Researcher: The target is a metal-binding protein from Archaeoglobi.

Target sequence: MQKEEVVVLHLVLFHVKRILEEAGIANGHFRAYENLGISPVNINRSKSDHKKAVLLLCKGIAEVFRTNQAKLLQNPRIKESIEMAKIIAH

Starting binder: MVKELFKNLERLKAKVSKGQISAKDAIDELFKFLGEFLKFLKEILKKAEKSGNKKEQKKAIKKFFSLLFAFAKRAGELVEKIEEEEDN

Computed backbone of the complex, before any changes:
Amino acid sequence: MQKEEVVVLHLVLFHVKRILEEAGIANGHFRAYENLGISPVNINRSKSDHKKAVLLLCKGIAEVFRTNQAKLLQNPRIKESIEMAKIIAH
Amino acid sequence: MVKELFKNLERLKAKVSKGQISAKDAIDELFKFLGEFLKFLKEILKKAEKSGNKKEQKKAIKKFFSLLFAFAKRAGELVEKIEEEEDN
């Protein structure tokens, strides 16, 4: 995977984090990511650093889903996204 | 096509659980799958852009994020599994 692709993946997952924060359910689940101190716009950082950021963002998303299932369904944008994913995967 | 990516992720998770793959190799495979997934997501948006239809474009954006949420969740579960196996 090229560095540019990793940076795009980092950016896309960062927006997922922002959506979860705006919904009020991020609740410290992204602390490890935030402690890394890397943002998607830091394109001068290494591919390895952006890979670490991607892994930590994925981990945080999994934690949010595991601990906030009822709250996730209360947010219309997130609920619609979950329902659409079930239809597409089916 | 995307169902195969989700299946591949599940197979990788199983290999990690059975100790049949190193943490480094599992992460390399995960990024391979994430790259293929990103290409699929880009195609969804590219097709909707070519349609010139705002209703189809809104539908494609919803599909994009729905699939992204689902795949990222499963990727995160895999990362947790990799870390558990490294600590043991």

All structures and binding effects here are computed predictions; none is a laboratory measurement.

Which way does predicted affinity move with binder edits Leu34 to Met, Ala72 to Ile and Lys73 to Glu?

Modeller: Downward. On helix 2, Met34 adds target Val54 to its Leu9 contact. On helix 3, Ile72 adds target Leu13 to Ile61, and Glu73 stays against target Phe65. Binder Ala75 loses target Cys58, so extra bulk may disturb the fit.

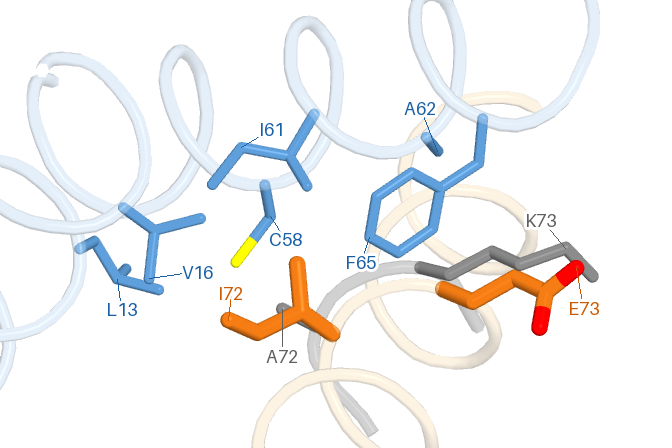
Ala72 to Ile and Lys73 to Glu near target Leu13, Ile61 and Phe65, with old side chains gray, new ones orange and target residues blue. Throughout, dashed lines are the polar contacts of just the one model drawn; the text follows the consensus of the predictions, so the two can differ.

Researcher: Is modelled binding stronger or weaker with Phe31 to Gln, Leu68 to Ile and Glu80 to Ala?

Modeller: Much weaker. Phe31, on helix 2, covers target Met1, Lys51, Val54 and Leu55, while polar Gln keeps only Lys51. On helix 3, Ile68 loses target Val16, and Ala80 cannot form the salt bridge to target Arg66. Each loss could contribute.

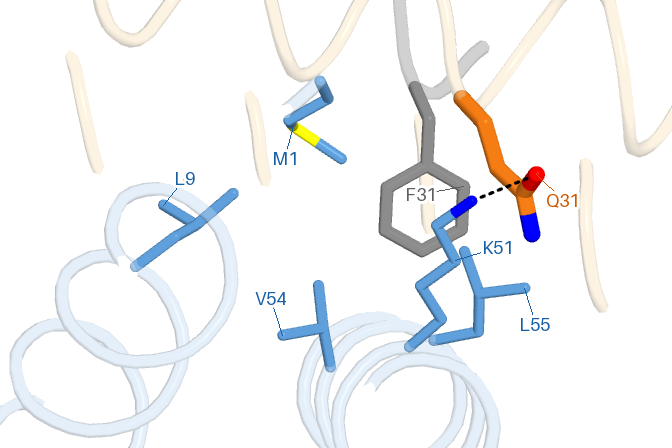
Phe31 to Gln beside target Met1, Lys51, Val54 and Leu55.

Researcher: True or false: Leu38 to Tyr, Glu80 to Asp and Glu83 to Leu are predicted to favor binding.

Modeller: False; they strongly disfavor it. Tyr38, on helix 2, still meets target Val8. The shorter Asp80 pairs with target Lys59 instead of Arg66, and Leu83 cannot keep its own salt bridge to that lysine. Weaker charge pairing may be responsible.

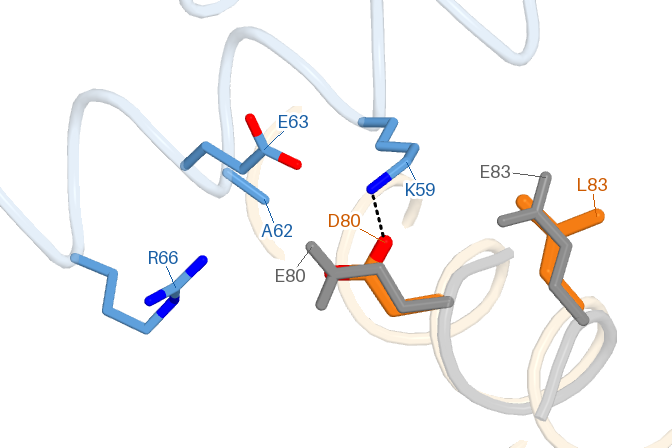
Glu80 to Asp and Glu83 to Leu near target Lys59 and Arg66.

Researcher: Where do predictions place Ser66 to Ala, Ala70 to Asp and Lys73 to His against the baseline?

Modeller: Above it, making this variant the baseline. Along helix 3, Ala66 adds target Ala85 to Ser81 and Met84. Asp70 settles against that alanine and hydrogen-bonds to target His90, while His73 adds target Ala62 to Phe65. Closer packing and the new bond plausibly help, but no edit is isolated.

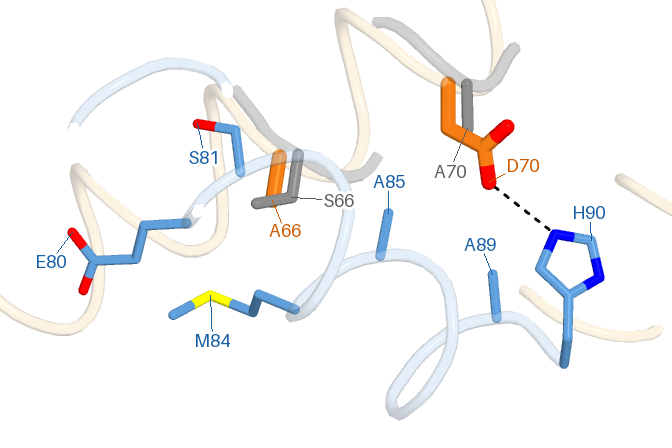
Ser66 to Ala and Ala70 to Asp near target Met84, Ala85 and His90.

Researcher: Does Lys39 to Arg raise computed binding?

Modeller: It doesn't; binding is about flat, so the baseline stands. This helix 2 lysine only grazes target Glu5, and Arg finds no lasting partner.

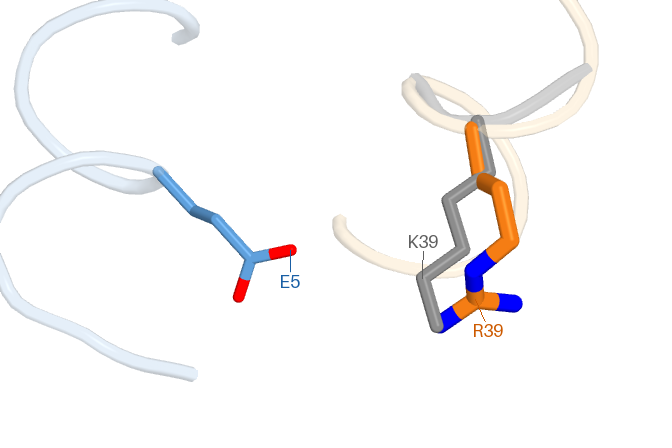
Lys39 to Arg near target Glu5.

Researcher: How does predicted affinity shift with Phe31 to Tyr, Ala66 to Arg and Leu68 to Gln?

Modeller: Sharply downward. Tyr31 hydrogen-bonds to the backbone of target Lys51 but loses Leu9 and Val54. Arg66 keeps the alanine's neighbors, and Gln68 puts a polar amide against target Val12 and Val16, probably a costly burial. Binder Asp70 also loses its hydrogen bond.

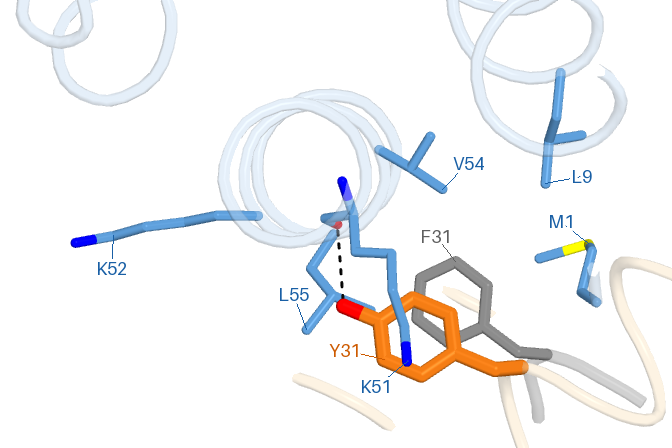
Phe31 to Tyr beside target Leu9, Lys51 and Val54.

Researcher: Stronger or weaker in the model: Val2 to Ile, Arg74 to Lys and Ala75 to Ser?

Modeller: Neither; about equal, and none is kept. Position 2, on helix 1, brushes target Ile88 either way. On helix 3, Ser75 retains target Cys58, while Lys74 drops the arginine's hydrogen bond to target His90, which appears dispensable.

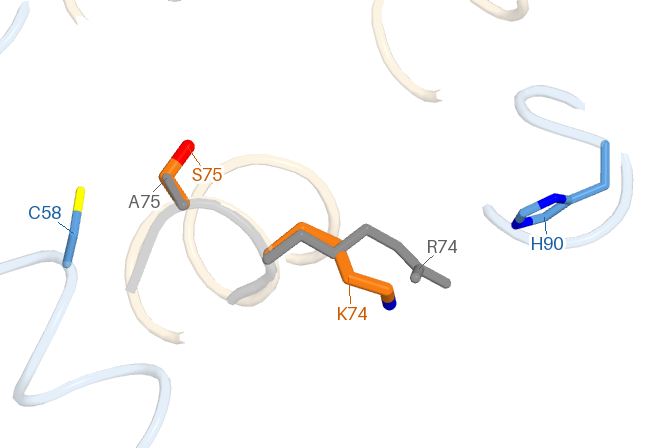
Ala75 to Ser and Arg74 to Lys near target Cys58 and His90.

Researcher: True or false: Phe31 to Tyr, Ala72 to Phe and Glu83 to Val should favor binding.

Modeller: False; predicted binding falls steeply, and the complex is too uncertain to read new contacts. A ring replacing Ala72 could crowd target Ile61, Tyr31 brings a hydroxyl to a greasy patch, and Val83 cannot pair with target Lys59.

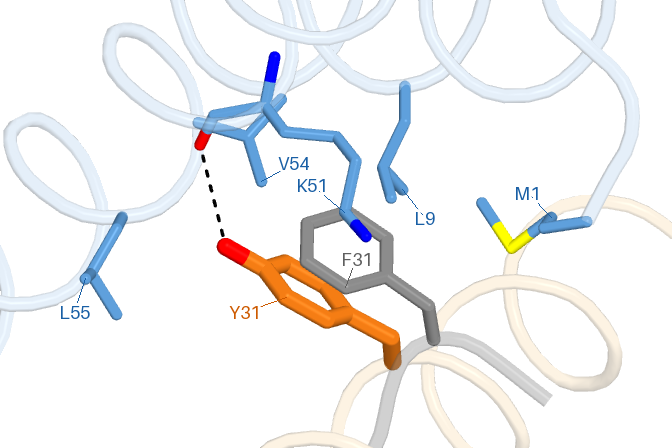
Phe31 to Tyr with target Met1, Leu9, Val54 and Leu55.

Researcher: Where does the variant with Phe6 to Pro, Leu30 to Ile and Phe31 to Trp land?

Modeller: Below the baseline, by prediction. Pro6 gives up packing against target Ala89 and His90 and may distort helix 1. Position 30, on helix 2, still skims target Leu55, and Trp31 trades target Leu9 for Val6. The binder's hydrogen bonds to His90 also disappear.

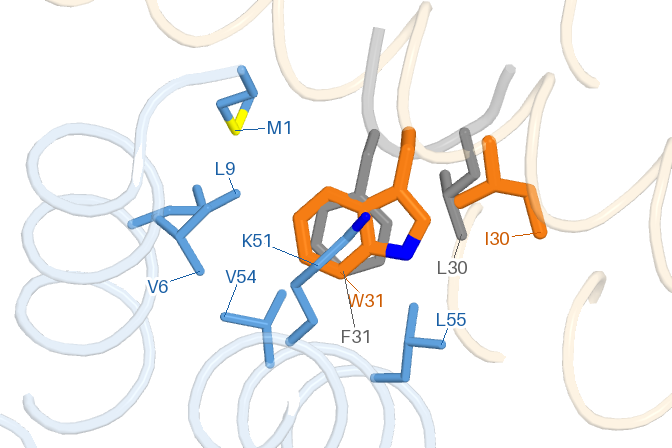
Phe31 to Trp and Leu30 to Ile near target Val6, Leu9 and Leu55.

Researcher: Do Leu67 to Phe, His73 to Val and Gly76 to Met raise expected binding?

Modeller: They don't; they lower it greatly, leaving no reliable arrangement. In baseline helix 3, Leu67 meets target Ile88, His73 meets target Ala62 and Phe65, and Gly76 lies near target Cys58, Lys59 and Ala62. Methionine may not fit there.

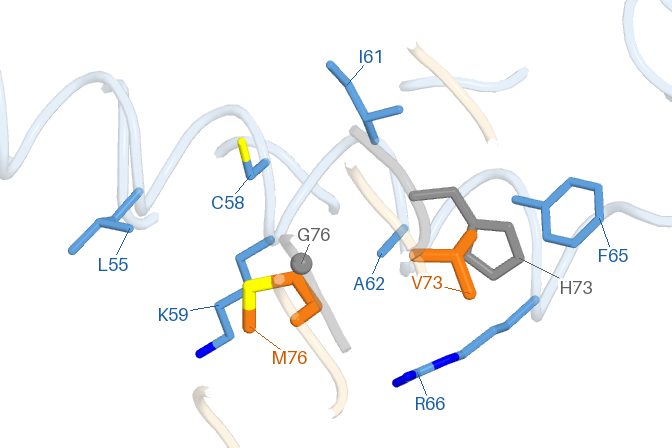
Gly76 to Met and His73 to Val with target Cys58, Ala62 and Phe65.

Researcher: Which direction does computed affinity take with Leu67 to Phe, Phe69 to Tyr and Gly76 to Ala?

Modeller: Far downward, again without a trustworthy pose. Phe69, on helix 3, sits among target Val16, Ile19, Phe65 and Ser81, a mostly nonpolar site that may resist a hydroxyl. This variant and the previous one both enlarge positions 67 and 76, so their effects cannot be separated.

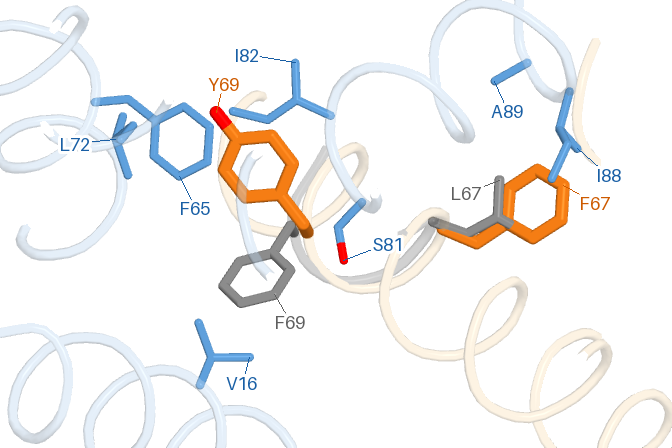
Phe69 to Tyr and Leu67 to Phe, laid onto the earlier design's pose, near target Val16, Phe65 and Ile88.

Researcher: Is predicted binding stronger or weaker with Phe31 to Arg, Lys42 to Arg and Phe69 to Gln?

Modeller: Much weaker, and the binder's placement is unresolved. Lys42, on helix 2, hardly reaches target Val8, so the likelier cause is replacing well-packed hydrophobic rings with charged or polar groups.

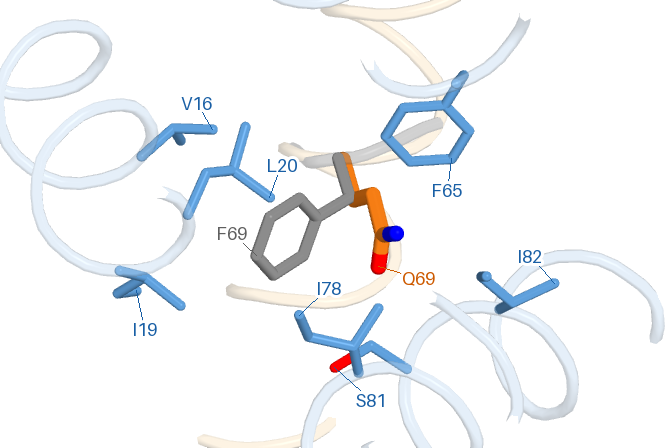
Phe69 to Gln, laid onto the earlier design's pose, near target Val16, Ile19 and Phe65.

Researcher: True or false: the model favors Phe31 to Ile, Lys42 to Leu and Ala66 to Ile.

Modeller: False; it disfavors them heavily. Ile31 keeps only target Val54 and Leu55, and Leu42 has no stable contact. Ile66 loses target Ser81, Met84 and Ala85. Hydrophobicity alone seems insufficient; shape probably matters too.

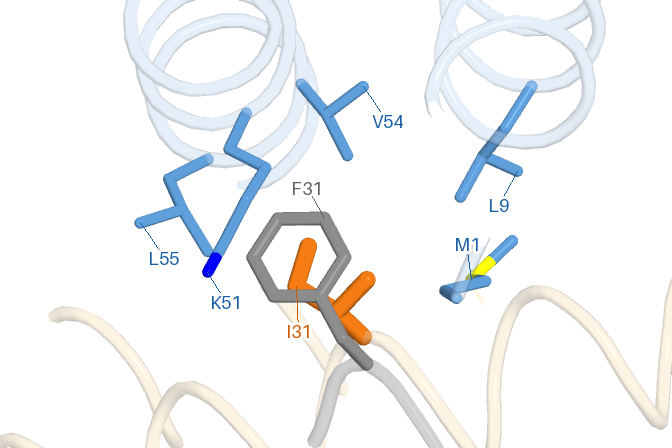
Phe31 to Ile beside target Met1, Leu9, Val54 and Leu55.

Researcher: Where is Glu77 to Phe predicted to land?

Modeller: About on par, so it is not kept. This helix 3 position goes from grazing target Ala62 to lying against target Ala62, Phe65 and Arg66. Binder Phe6 meanwhile loses target Ala89 and His90, perhaps cancelling the gain.

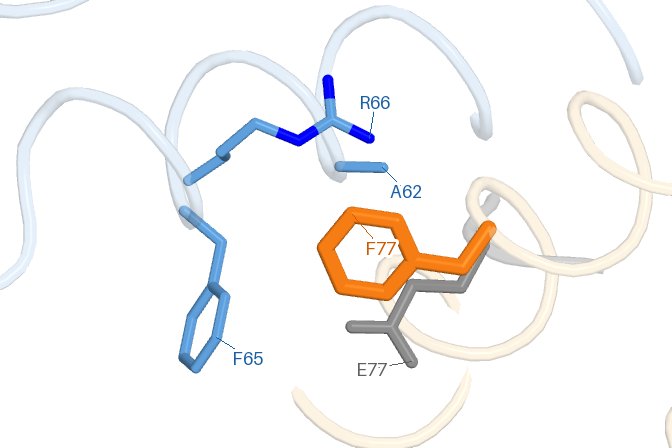
Glu77 to Phe near target Ala62, Phe65 and Arg66.

Researcher: Does Phe69 to Leu raise modelled binding?

Modeller: It does, and this becomes the baseline. Leu69 keeps only target Phe65, losing Val16, Ile19 and Ser81. Elsewhere, binder Phe65 gains target Ser81, binder Lys3 gains target Ile88, and binder Val79 regains target Leu55, though some other contacts fade. A smaller, still nonpolar side chain may let the helices settle better; its own contacts don't explain the gain.

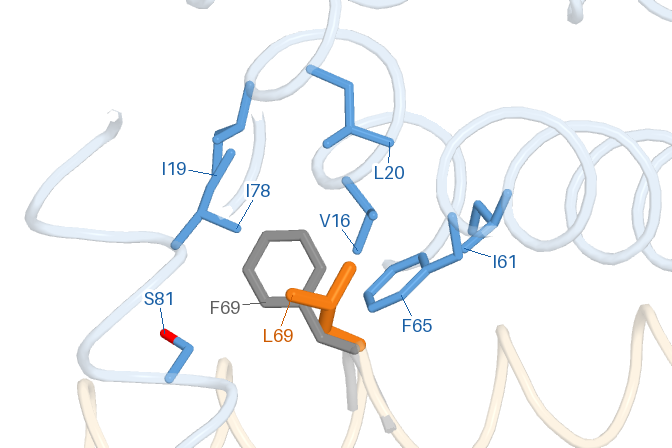
Phe69 to Leu among target Val16, Ile19, Phe65 and Ser81.

Researcher: Which way does expected affinity go with Val2 to Ala, Lys39 to Arg and Lys42 to Leu?

Modeller: Downward. Arg39 now forms a salt bridge with target Glu5, but Ala2 loses light contact with target Ile88 and Ala89, and Leu42 with target Val8. Binder Lys3 and Val79 shed their recent gains. Arg39 alone is neutral on the earlier baseline, which tentatively points to the other edits.

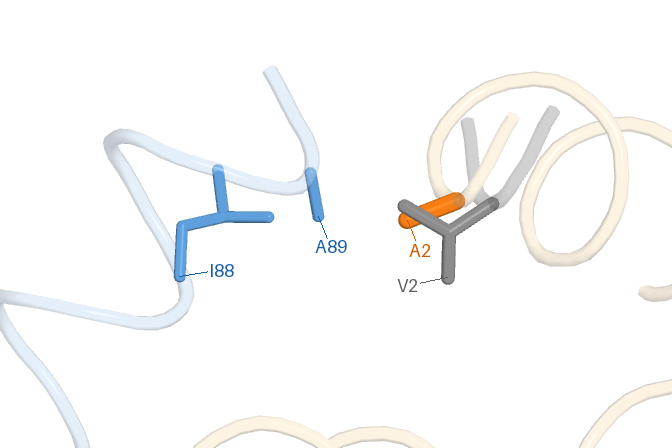
Val2 to Ala near target Ile88 and Ala89.

Researcher: Stronger or weaker, as predicted: Val2 to Ala, Leu34 to Arg and His73 to Arg?

Modeller: Much weaker. Arg34 forms a salt bridge with target Glu5 but brings charge beside target Met1 and Leu9, which may cost more than it returns. Arg73 loses target Ala62, Ala2 only brushes target Ile88, and binder Asp70 loses its hydrogen bond.

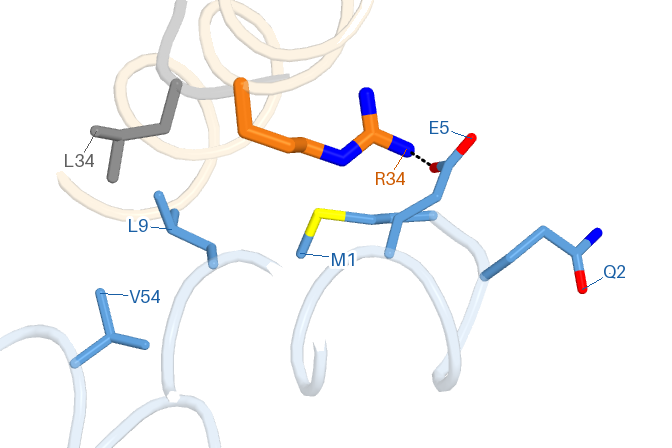
Leu34 to Arg near target Met1, Glu5 and Leu9.

Researcher: True or false: Lys3 to Arg, Leu34 to Ala and Ala72 to Gly would favor predicted binding.

Modeller: False; it is essentially unchanged, and the baseline stays. On helix 1, Arg3 trades target Ile88 for His90, hydrogen-bonding to its backbone. Ala34 loosens its hold on target Leu9, and Gly72, like the alanine, skims target Leu13, Cys58 and Ile61. Shrinking 34 and 72 seems tolerated, unless Arg3 is compensating.

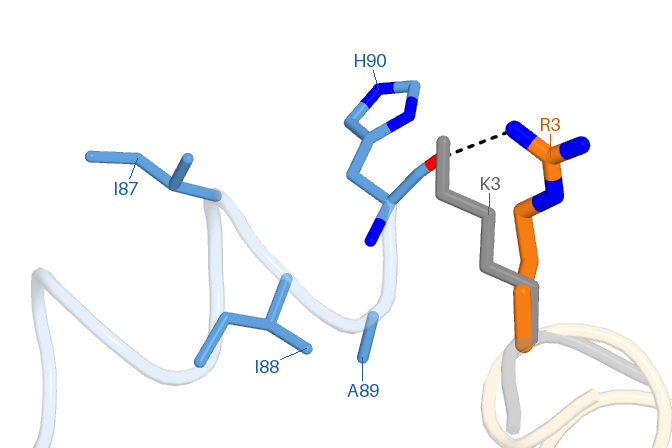
Lys3 to Arg near target Ile88, Ala89 and His90.

Researcher: Which design is best overall?

Modeller: The one carrying Ser66 to Ala, Phe69 to Leu, Ala70 to Asp and Lys73 to His. It is predicted to bind far better than the start, with a confidently modelled interface.

Final binder: MVKELFKNLERLKAKVSKGQISAKDAIDELFKFLGEFLKFLKEILKKAEKSGNKKEQKKAIKKFFALLLDFAHRAGELVEKIEEEEDN

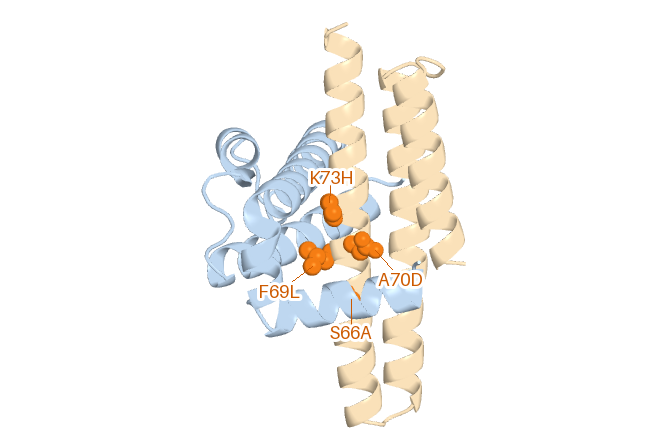
The final complex, with the target pale blue, the binder pale orange and side chains that differ from the start as orange spheres.

Researcher: What does this target want from a binder?

Modeller: The predictions favor a closely fitted hydrophobic face. Binder Phe31 covers target Met1, Lys51, Val54 and Leu55; every variant replacing it fares worse, though always alongside other edits. Binder Leu34, Leu38, Phe64, Phe65 and Leu68 supply nonpolar packing along the target helix from Val8 to Ile19, while binder Phe6 and Leu67 hold the target's C-terminal end. The clearest single preference is Leu over Phe at 69.

Around that face, the predictions favor binder Asp70 toward target His90, His73 against target Ala62 and Phe65, and Glu80 and Glu83 opposite target Arg66 and Lys59. They suggest keeping binder positions 66, 72 and 76 small, avoiding polar or charged groups at 31, 34, 68 and 69, and not expecting an extra contact or salt bridge to pay off by itself.